The target is a bacterial arsenate reductase, an enzyme that converts arsenate to arsenite. The site is made mostly of loops, with a cysteine-bearing loop beside a stretch rich in aromatic side chains, and the binder is a nanobody.

Target sequence: MKKVLVLCTGNSCRSVMAEALINQLKDGYEAVSAGSFPAGYVHPKSIETLKRHGVDAGEPRSKSWDEFAGHEFDYVITVCDNAANEVCPVLMGSQTKLHWSTPDPAKAEGSDRDIEVAFDEAFNMLKTRIEQELP

Starting nanobody: QLQLVESGGGLVQAGGSMRLSCAASGTISDYVMGWHRQAPGKQRELVARIVRDQSGYDDSVKGRFTISRDNTKNTVYLQMNSLKVEDTAVYYCAAISIERGFDDGDFDYWGQGTQVTVSS

Predicted starting complex, target first:
Amino acid sequence: MKKVLVLCTGNSCRSVMAEALINQLKDGYEAVSAGSFPAGYVHPKSIETLKRHGVDAGEPRSKSWDEFAGHEFDYVITVCDNAANEVCPVLMGSQTKLHWSTPDPAKAEGSDRDIEVAFDEAFNMLKTRIEQELP
Amino acid sequence: QLQLVESGGGLVQAGGSMRLSCAASGTISDYVMGWHRQAPGKQRELVARIVRDQSGYDDSVKGRFTISRDNTKNTVYLQMNSLKVEDTAVYYCAAISIERGFDDGDFDYWGQGTQVTVSS
């Protein structure tokens, strides 16, 4: 069982979607997600996007990486550029580090539909990375 | 169009306390409300936010700062205790709707800022 930690500052959009995607698509992998400064809620469009694509979100929470103090992971994956520059001080051991730069769908401008498209695009980018980079 | 006005800043001695207020022009219950600060020559940083009844803090202020809000007055507060010289900054109130959301980005609405100066 390969253990994966997915990081983004708010742990509300991209990292939540990536966690759910890994857990559904990749047998032999177990993913959790966290952030350095959690948003305090999971963005509703993250859940709606996962549901629209047939992915079980489980019970996601916007949570601090401090909850994983002393834990070991095989992979640590950053999905936003702010998280790539942050050092998670609480992890044990040696990990494979990956960075999957994904635009923040919550920053999308325009109509509610334009924001939905941004979430679908982020979802698809993450799915492609998961398929290509997790054996 | 939410308008935000900060007040309560000023000069305070290290170890002292100060309460900042942020008056909003409308209902705040559907917003994530935050306090950011910017010291001279530094990037603006989020120090506290509140969404519904959940609050969060930057590690540098945990245990010293408390964010709260009063929905009946459309006002957000930042109680700052045990102030340090490094807390000297312009403090900004900010908001983003829960529906709009954020992950690692900026808030949509910003006040003009209030100066907090902590002297040794």

All structures and outcomes here are computed predictions, and none has been checked in the laboratory. Residues are numbered sequentially along each chain, not by an antibody scheme. Each step makes one or more swaps in the incumbent, the best design so far.

## Step 1: positions 100 and 103

What does the charge-preserving pair Arg100Lys + Asp103Glu do in CDR3?

It reduces predicted binding. The binder's Asp103 hydrogen-bonds to the backbone of target Gly10, Asn11, Ser12 and Arg14, and forms a salt bridge with Arg14. The longer glutamate keeps the bridge but shifts the bonding from Asn11 to Cys13, while Lys100 loses the arginine's hydrogen bond to target Ala108. Either change could be responsible.

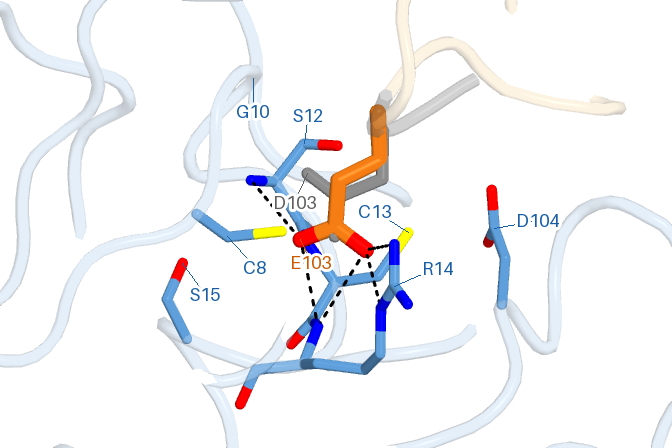
Asp103Glu near target Gly10, Ser12, Cys13 and Arg14, with the old side chain gray, the new one orange and target residues blue. These views use one predicted model apiece and draw its polar contacts as dashes; the discussion ignores those that don't recur across predictions.

## Step 2: positions 56, 100 and 103

How does the nanobody take the aromatic rings of Gly56Tyr + Arg100His + Asp103Tyr?

It becomes a far poorer predicted binder, with no reliable placement on the target. Tyrosine at 103 gives up the charge that pairs with target Arg14 and may be too bulky for that loop, though the other swaps could also contribute.

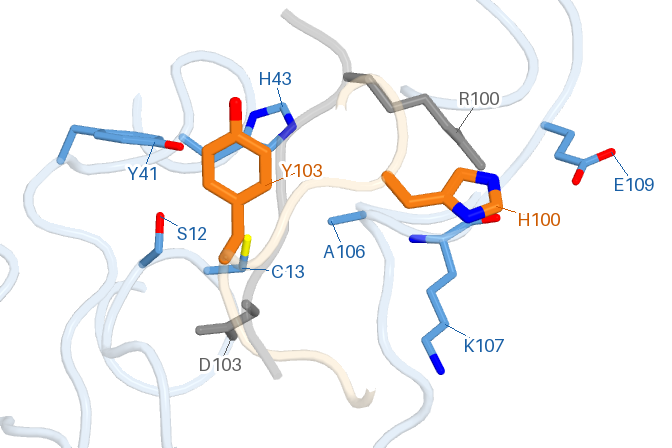
Asp103Tyr and Arg100His with target Ser12, Cys13, His43 and Lys107.

## Step 3: position 49

What happens when Arg49Thr shortens a CDR2 side chain?

Predicted binding is essentially unchanged, and the starting design stays. Arg49 lies against target Phe37 and Ala39 and hydrogen-bonds to the backbone of Pro38 and Ala39. Threonine keeps only the Phe37 contact, but the binder's Val51 now meets Ala39 and its Phe102 meets Gly10 and Phe37, which may compensate.

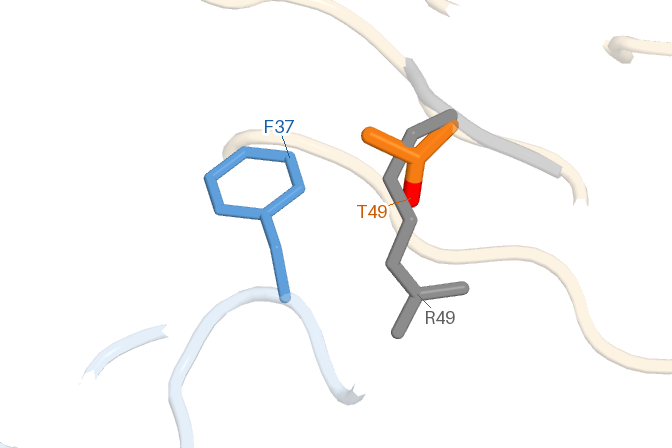
Arg49Thr beside target Phe37, with the old binder laid onto the new pose.

## Step 4: position 101

Does the methyl group added by Gly101Ala matter?

Yes, it is predicted to be strongly deleterious. Gly101 only grazes target Tyr41, His43 and Ala106, yet with alanine the complex cannot be modelled with confidence. CDR3 probably needs either a backbone shape that favors glycine or the room left by its missing side chain.

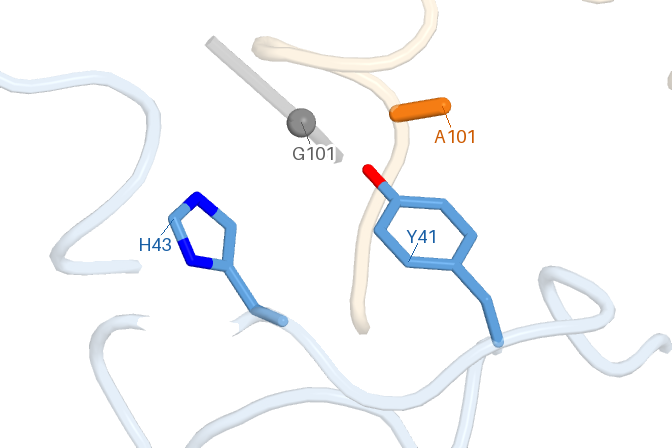
Gly101Ala with target Tyr41 and His43.

## Step 5: positions 101 and 104

What about the hydrophobic pair Gly101Met + Asp104Leu?

Predicted binding falls sharply, and no dependable pose emerges. Leucine cannot form the salt bridge that the binder's Asp104 makes with target Arg14, but step 4 suggests that losing the glycine could be enough by itself.

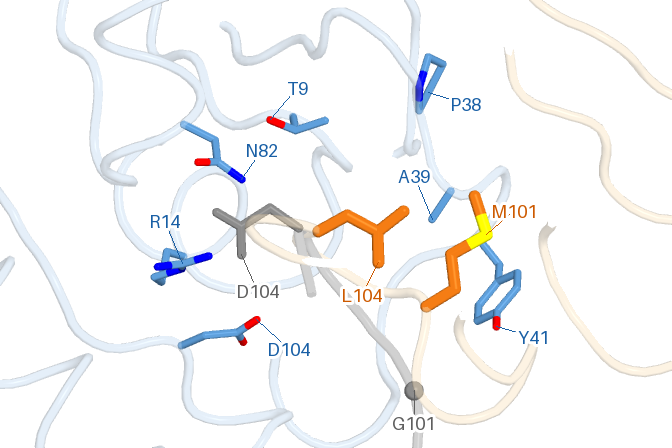
Gly101Met and Asp104Leu among target Arg14, Ala39, Tyr41 and Asn82.

## Step 6: positions 32 and 106

How does Val32Trp + Asp106Ser fare?

This is a much poorer predicted binder, whose position on the target is uncertain. In the incumbent, Val32 of CDR1 rests against target Tyr41, while Asp106 of CDR3 only brushes target Lys107. Crowding by the large tryptophan is a plausible cause, although the swaps are not separated.

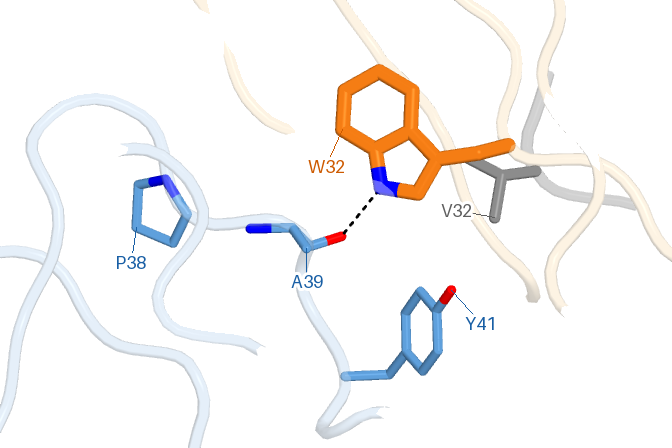
Val32Trp near target Pro38, Ala39 and Tyr41.

## Step 7: position 54

What does Gln54Asp do at the edge of the interface?

It improves predicted binding, and this design becomes the incumbent. Both glutamine and aspartate make only glancing contact from CDR2 with target Gly40. Elsewhere, a close approach between like charges, binder Glu99 and target Asp112, disappears, but the contacts at position 54 do not explain the gain.

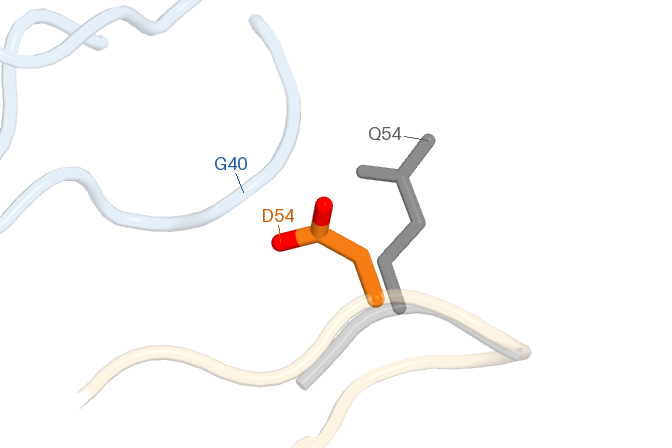
Gln54Asp beside target Gly40.

## Step 8: positions 54 and 56

What follows from Asp54Leu + Gly56Ser in the same loop?

Predicted binding is greatly reduced, leaving no trustworthy model of the complex. The binder's Asp54 and Gly56 only skim target Gly40 and Phe37, respectively, so little direct contact is at stake. The swaps may instead disturb the shape of CDR2, since aspartate and glycine both suit tight turns.

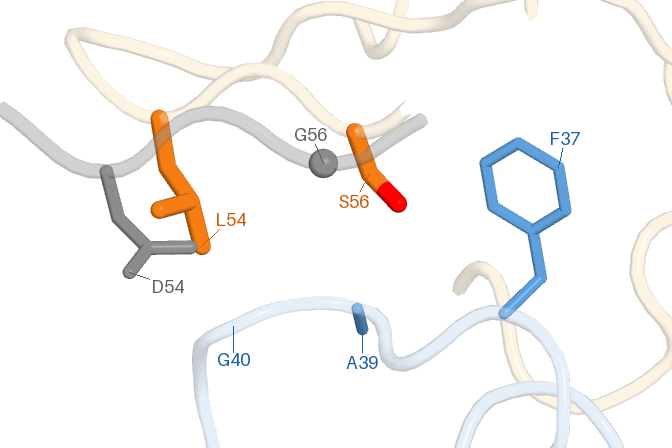
Asp54Leu and Gly56Ser with target Phe37, Ala39 and Gly40.

## Step 9: positions 49 and 103

What is the effect of replacing charged side chains through Arg49Gln + Asp103His?

The pair is predicted to be highly deleterious, and the nanobody has no convincing pose. Since position 49 tolerates threonine, suspicion falls mainly on His103. Its ring cannot mimic a small carboxylate that accepts hydrogen bonds from the target's backbone and pairs with target Arg14.

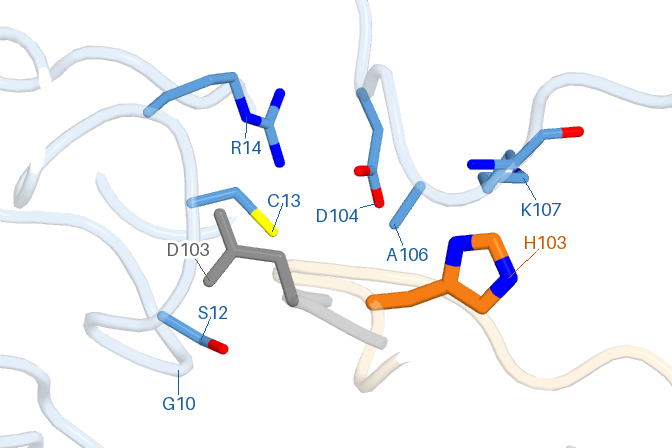
Asp103His with target Gly10, Ser12, Cys13 and Arg14.

## Step 10: positions 55, 98 and 102

How does Ser55Thr + Ile98Arg + Phe102Pro compare with the incumbent?

It is a poorer predicted binder. Position 55 has no steady target contact either way, and Arg98 keeps the isoleucine's packing and backbone hydrogen bond with target Tyr41. Pro102 hardly reaches target Ala39, against which the phenylalanine rests. That loosening might matter, but no single swap can be blamed.

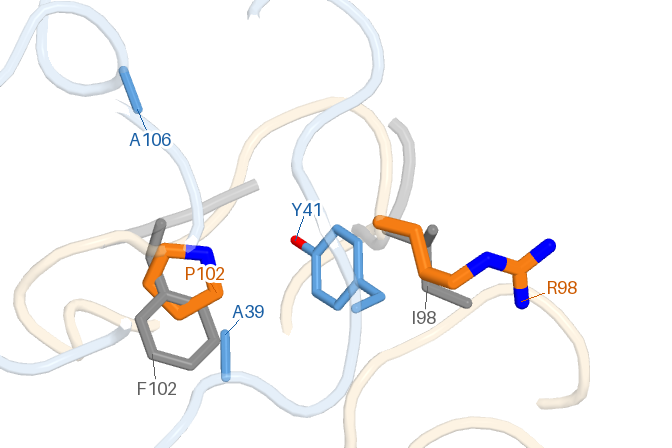
Ile98Arg and Phe102Pro with target Ala39, Tyr41 and Ala106.

## Step 11: positions 103 and 104

What if Asp103Ser + Asp104Gln makes these neighboring acids neutral?

Predicted binding is reduced. Ser103 hydrogen-bonds to the target's Asp104 but gives up the network with target Gly10 through Cys13, and Gln104 settles against target Thr9. Neither forms a salt bridge with target Arg14. The likely cost is that this loop is left without an anion to hold.

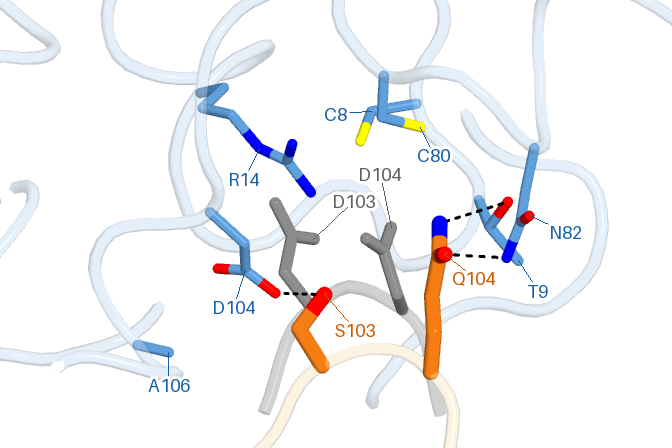
Asp103Ser and Asp104Gln among target Thr9, Arg14, Asn82 and Asp104.

## Step 12: position 104

What comes of reversing a binder charge with Asp104Lys?

The swap is predicted to be roughly neutral and is not kept. Lysine lies against target Phe37, giving up both the salt bridge to target Arg14 and the unfavorable closeness to the target's own Asp104. These changes may offset each other. An acid thus seems optional here, which points to position 103 as the likelier source of the loss in step 11.

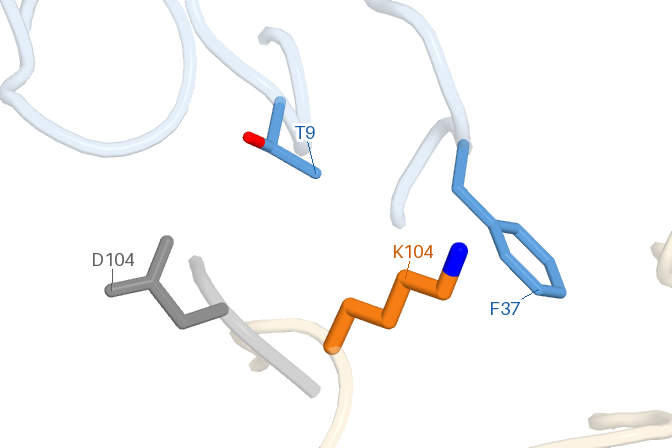
Asp104Lys with target Thr9 and Phe37, the old binder overlaid on the new pose.

## Step 13: positions 96 and 98

Where does Ile96Val + Ile98Arg leave the design?

Predicted binding is improved, and both swaps are carried forward. Val96 lightly touches target Lys107, where isoleucine has no steady contact, and Arg98 preserves the hold on target Tyr41. Nearby, binder Glu99 gains a backbone hydrogen bond to target His43 and binder Phe102 meets target Pro38, while binder Arg100 loses its bond to target Ala108. CDR3 may be seated better, though neither swap can take sole credit.

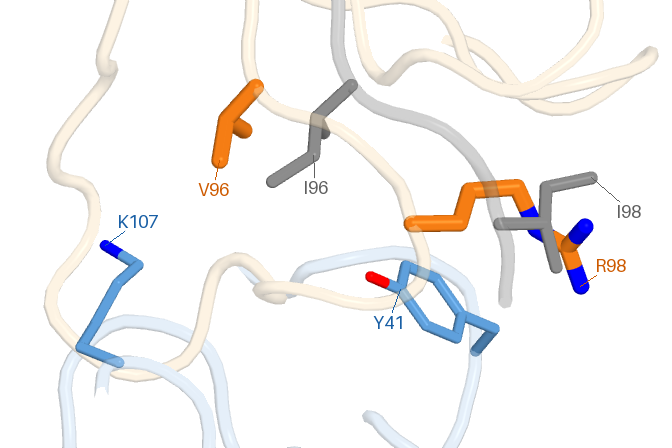
Ile96Val and Ile98Arg with target Tyr41 and Lys107.

## Step 14: positions 52 and 99

Does Arg52Asp + Glu99Leu shift the balance?

No, predicted binding stays about the same, and the incumbent stands. Position 52 makes no lasting target contact with either side chain. Leu99 keeps the backbone hydrogen bond to target His43 and removes a negative charge that, in this incumbent, again sits near target Asp112. That relief apparently counts for little here.

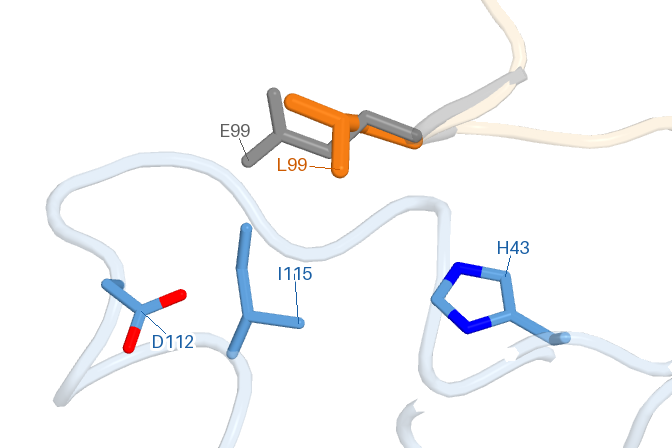
Glu99Leu near target His43, Asp112 and Ile115.

## Step 15: positions 52, 99 and 102

And what of Arg52Asp + Glu99Leu + Phe102Pro?

This is a better predicted binder, and all three swaps enter the incumbent. Asp52 and Leu99 behave as in step 14, so the proline makes the difference in this setting. It packs against target Ala39 but lacks the phenylalanine's contact with Pro38, so added contact does not explain the gain. Proline may stiffen CDR3 in a useful shape, though step 10, where it sits more loosely, suggests that any benefit depends on the surrounding sequence.

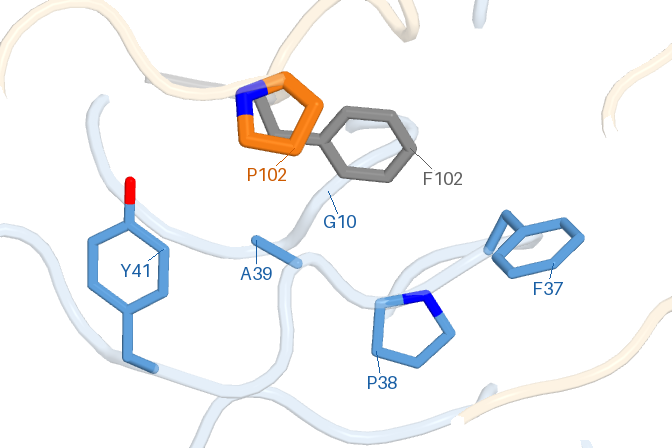
Phe102Pro with target Phe37, Pro38, Ala39 and Tyr41.

## Step 16: positions 49 and 57

How does the design respond to Arg49Lys + Tyr57Arg?

Predicted binding drops steeply, and the nanobody cannot be placed reliably. Lysine may miss Arg49's hydrogen bonds to target Pro38 and Ala39, but threonine loses those without penalty in step 3. That makes Tyr57Arg a suspect, even though the tyrosine has only slight contact with target Phe37.

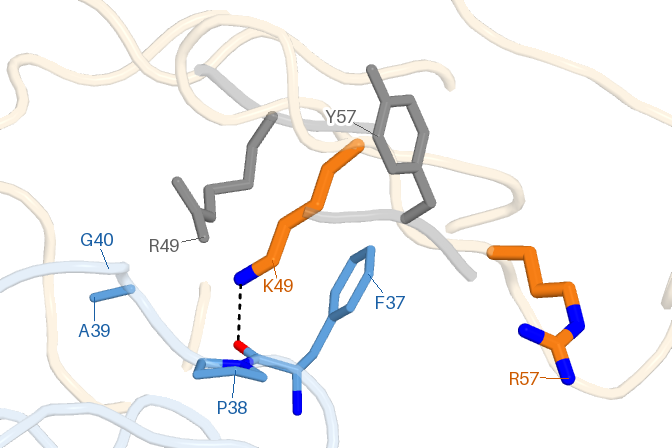
Arg49Lys and Tyr57Arg beside target Phe37, Pro38, Ala39 and Gly40.

## Step 17: positions 57, 100 and 106

What do the nonpolar swaps Tyr57Val + Arg100Phe + Asp106Ile bring?

Together they are predicted to be severely deleterious, with no credible pose to inspect. In the incumbent, Arg100 lies along target Lys107 and Asp106 just reaches it. Hydrophobic replacements may suit that charged patch poorly, but the binder's Tyr57 is also lost again, so the cause remains open.

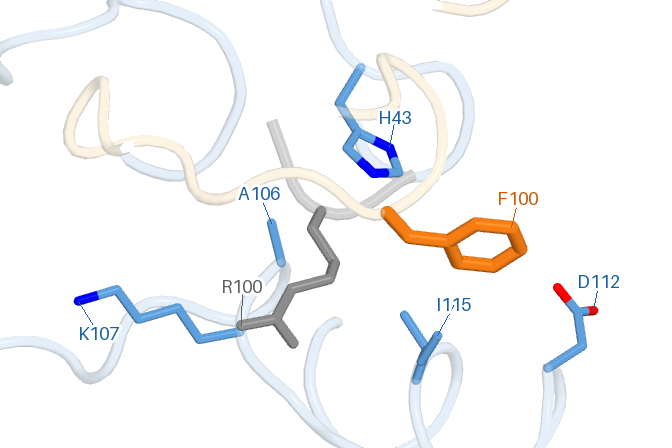
Arg100Phe with target His43, Ala106, Lys107 and Asp112.

## Step 18: position 32

What difference does the extra carbon of Val32Ile make?

Predicted binding is greatly reduced. Isoleucine still rests on target Tyr41, while the binder's Asp103 loses its packing against target Ser12. The binder's Arg100 gains a backbone hydrogen bond to target Lys107 but also brings their positive charges close. The added bulk may nudge CDR3, which would fit step 6, though these modest shifts do not fully explain so large a loss.

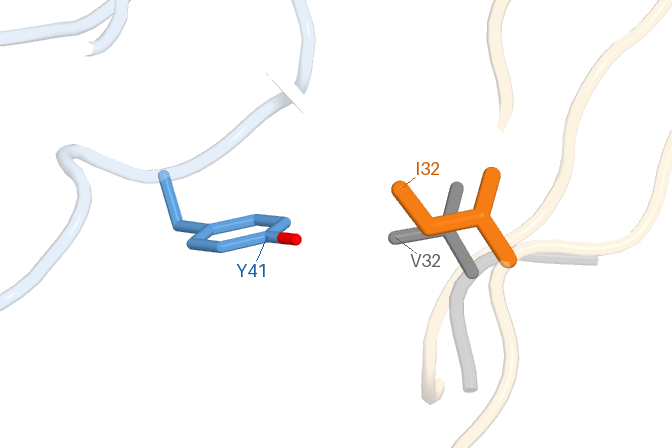
Val32Ile beside target Tyr41.

## The resulting design

The best design overall comes from step 15 and carries Arg52Asp + Gln54Asp + Ile96Val + Ile98Arg + Glu99Leu + Phe102Pro. It is a far better predicted binder than the starting nanobody, and its interface is modelled with confidence.

Its sequence: QLQLVESGGGLVQAGGSMRLSCAASGTISDYVMGWHRQAPGKQRELVARIVDDDSGYDDSVKGRFTISRDNTKNTVYLQMNSLKVEDTAVYYCAAVSRLRGPDDGDFDYWGQGTQVTVSS

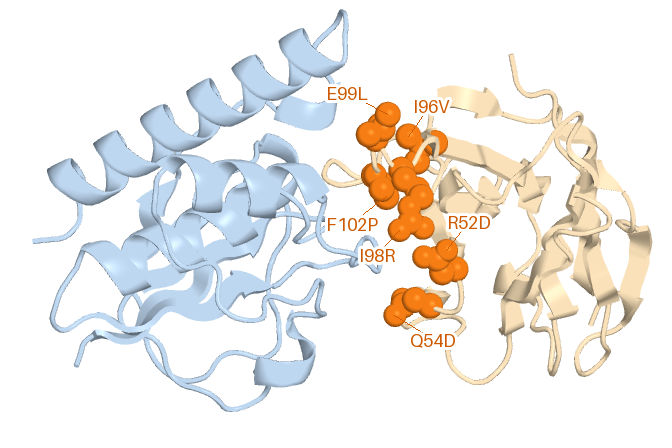
The whole final complex, with the target pale blue, the binder pale orange and the side chains that differ from the start as orange spheres.

## What does this target want from a binder?

The predictions favor a short acidic side chain at binder position 103, where aspartate bonds to the backbone of the target loop around Gly10 to Ser12 and pairs with Arg14. Every design that replaces it fares worse, although each also carries other swaps. Single swaps give more direct support for glycine at 101 and for valine at 32, against target Tyr41: one added carbon at either is predicted to be very costly.

Along the target's stretch from Phe37 to His43, binder Leu46, Arg49 and Val51 supply packing, while positions 98 and 99 hydrogen-bond through their backbones and keep those bonds with quite different side chains. Threonine at 49 and lysine at 104 are each tolerated. The predicted gains come from aspartate at 54, valine at 96 together with arginine at 98, and proline at 102 alongside Asp52 and Leu99.

The predictions argue against added bulk at binder positions 32 and 101 and against losing Asp103. Less certainly, because they are only swapped in combination, the binder's Gly56, Tyr57, Arg100 and Asp106 also appear best left in place.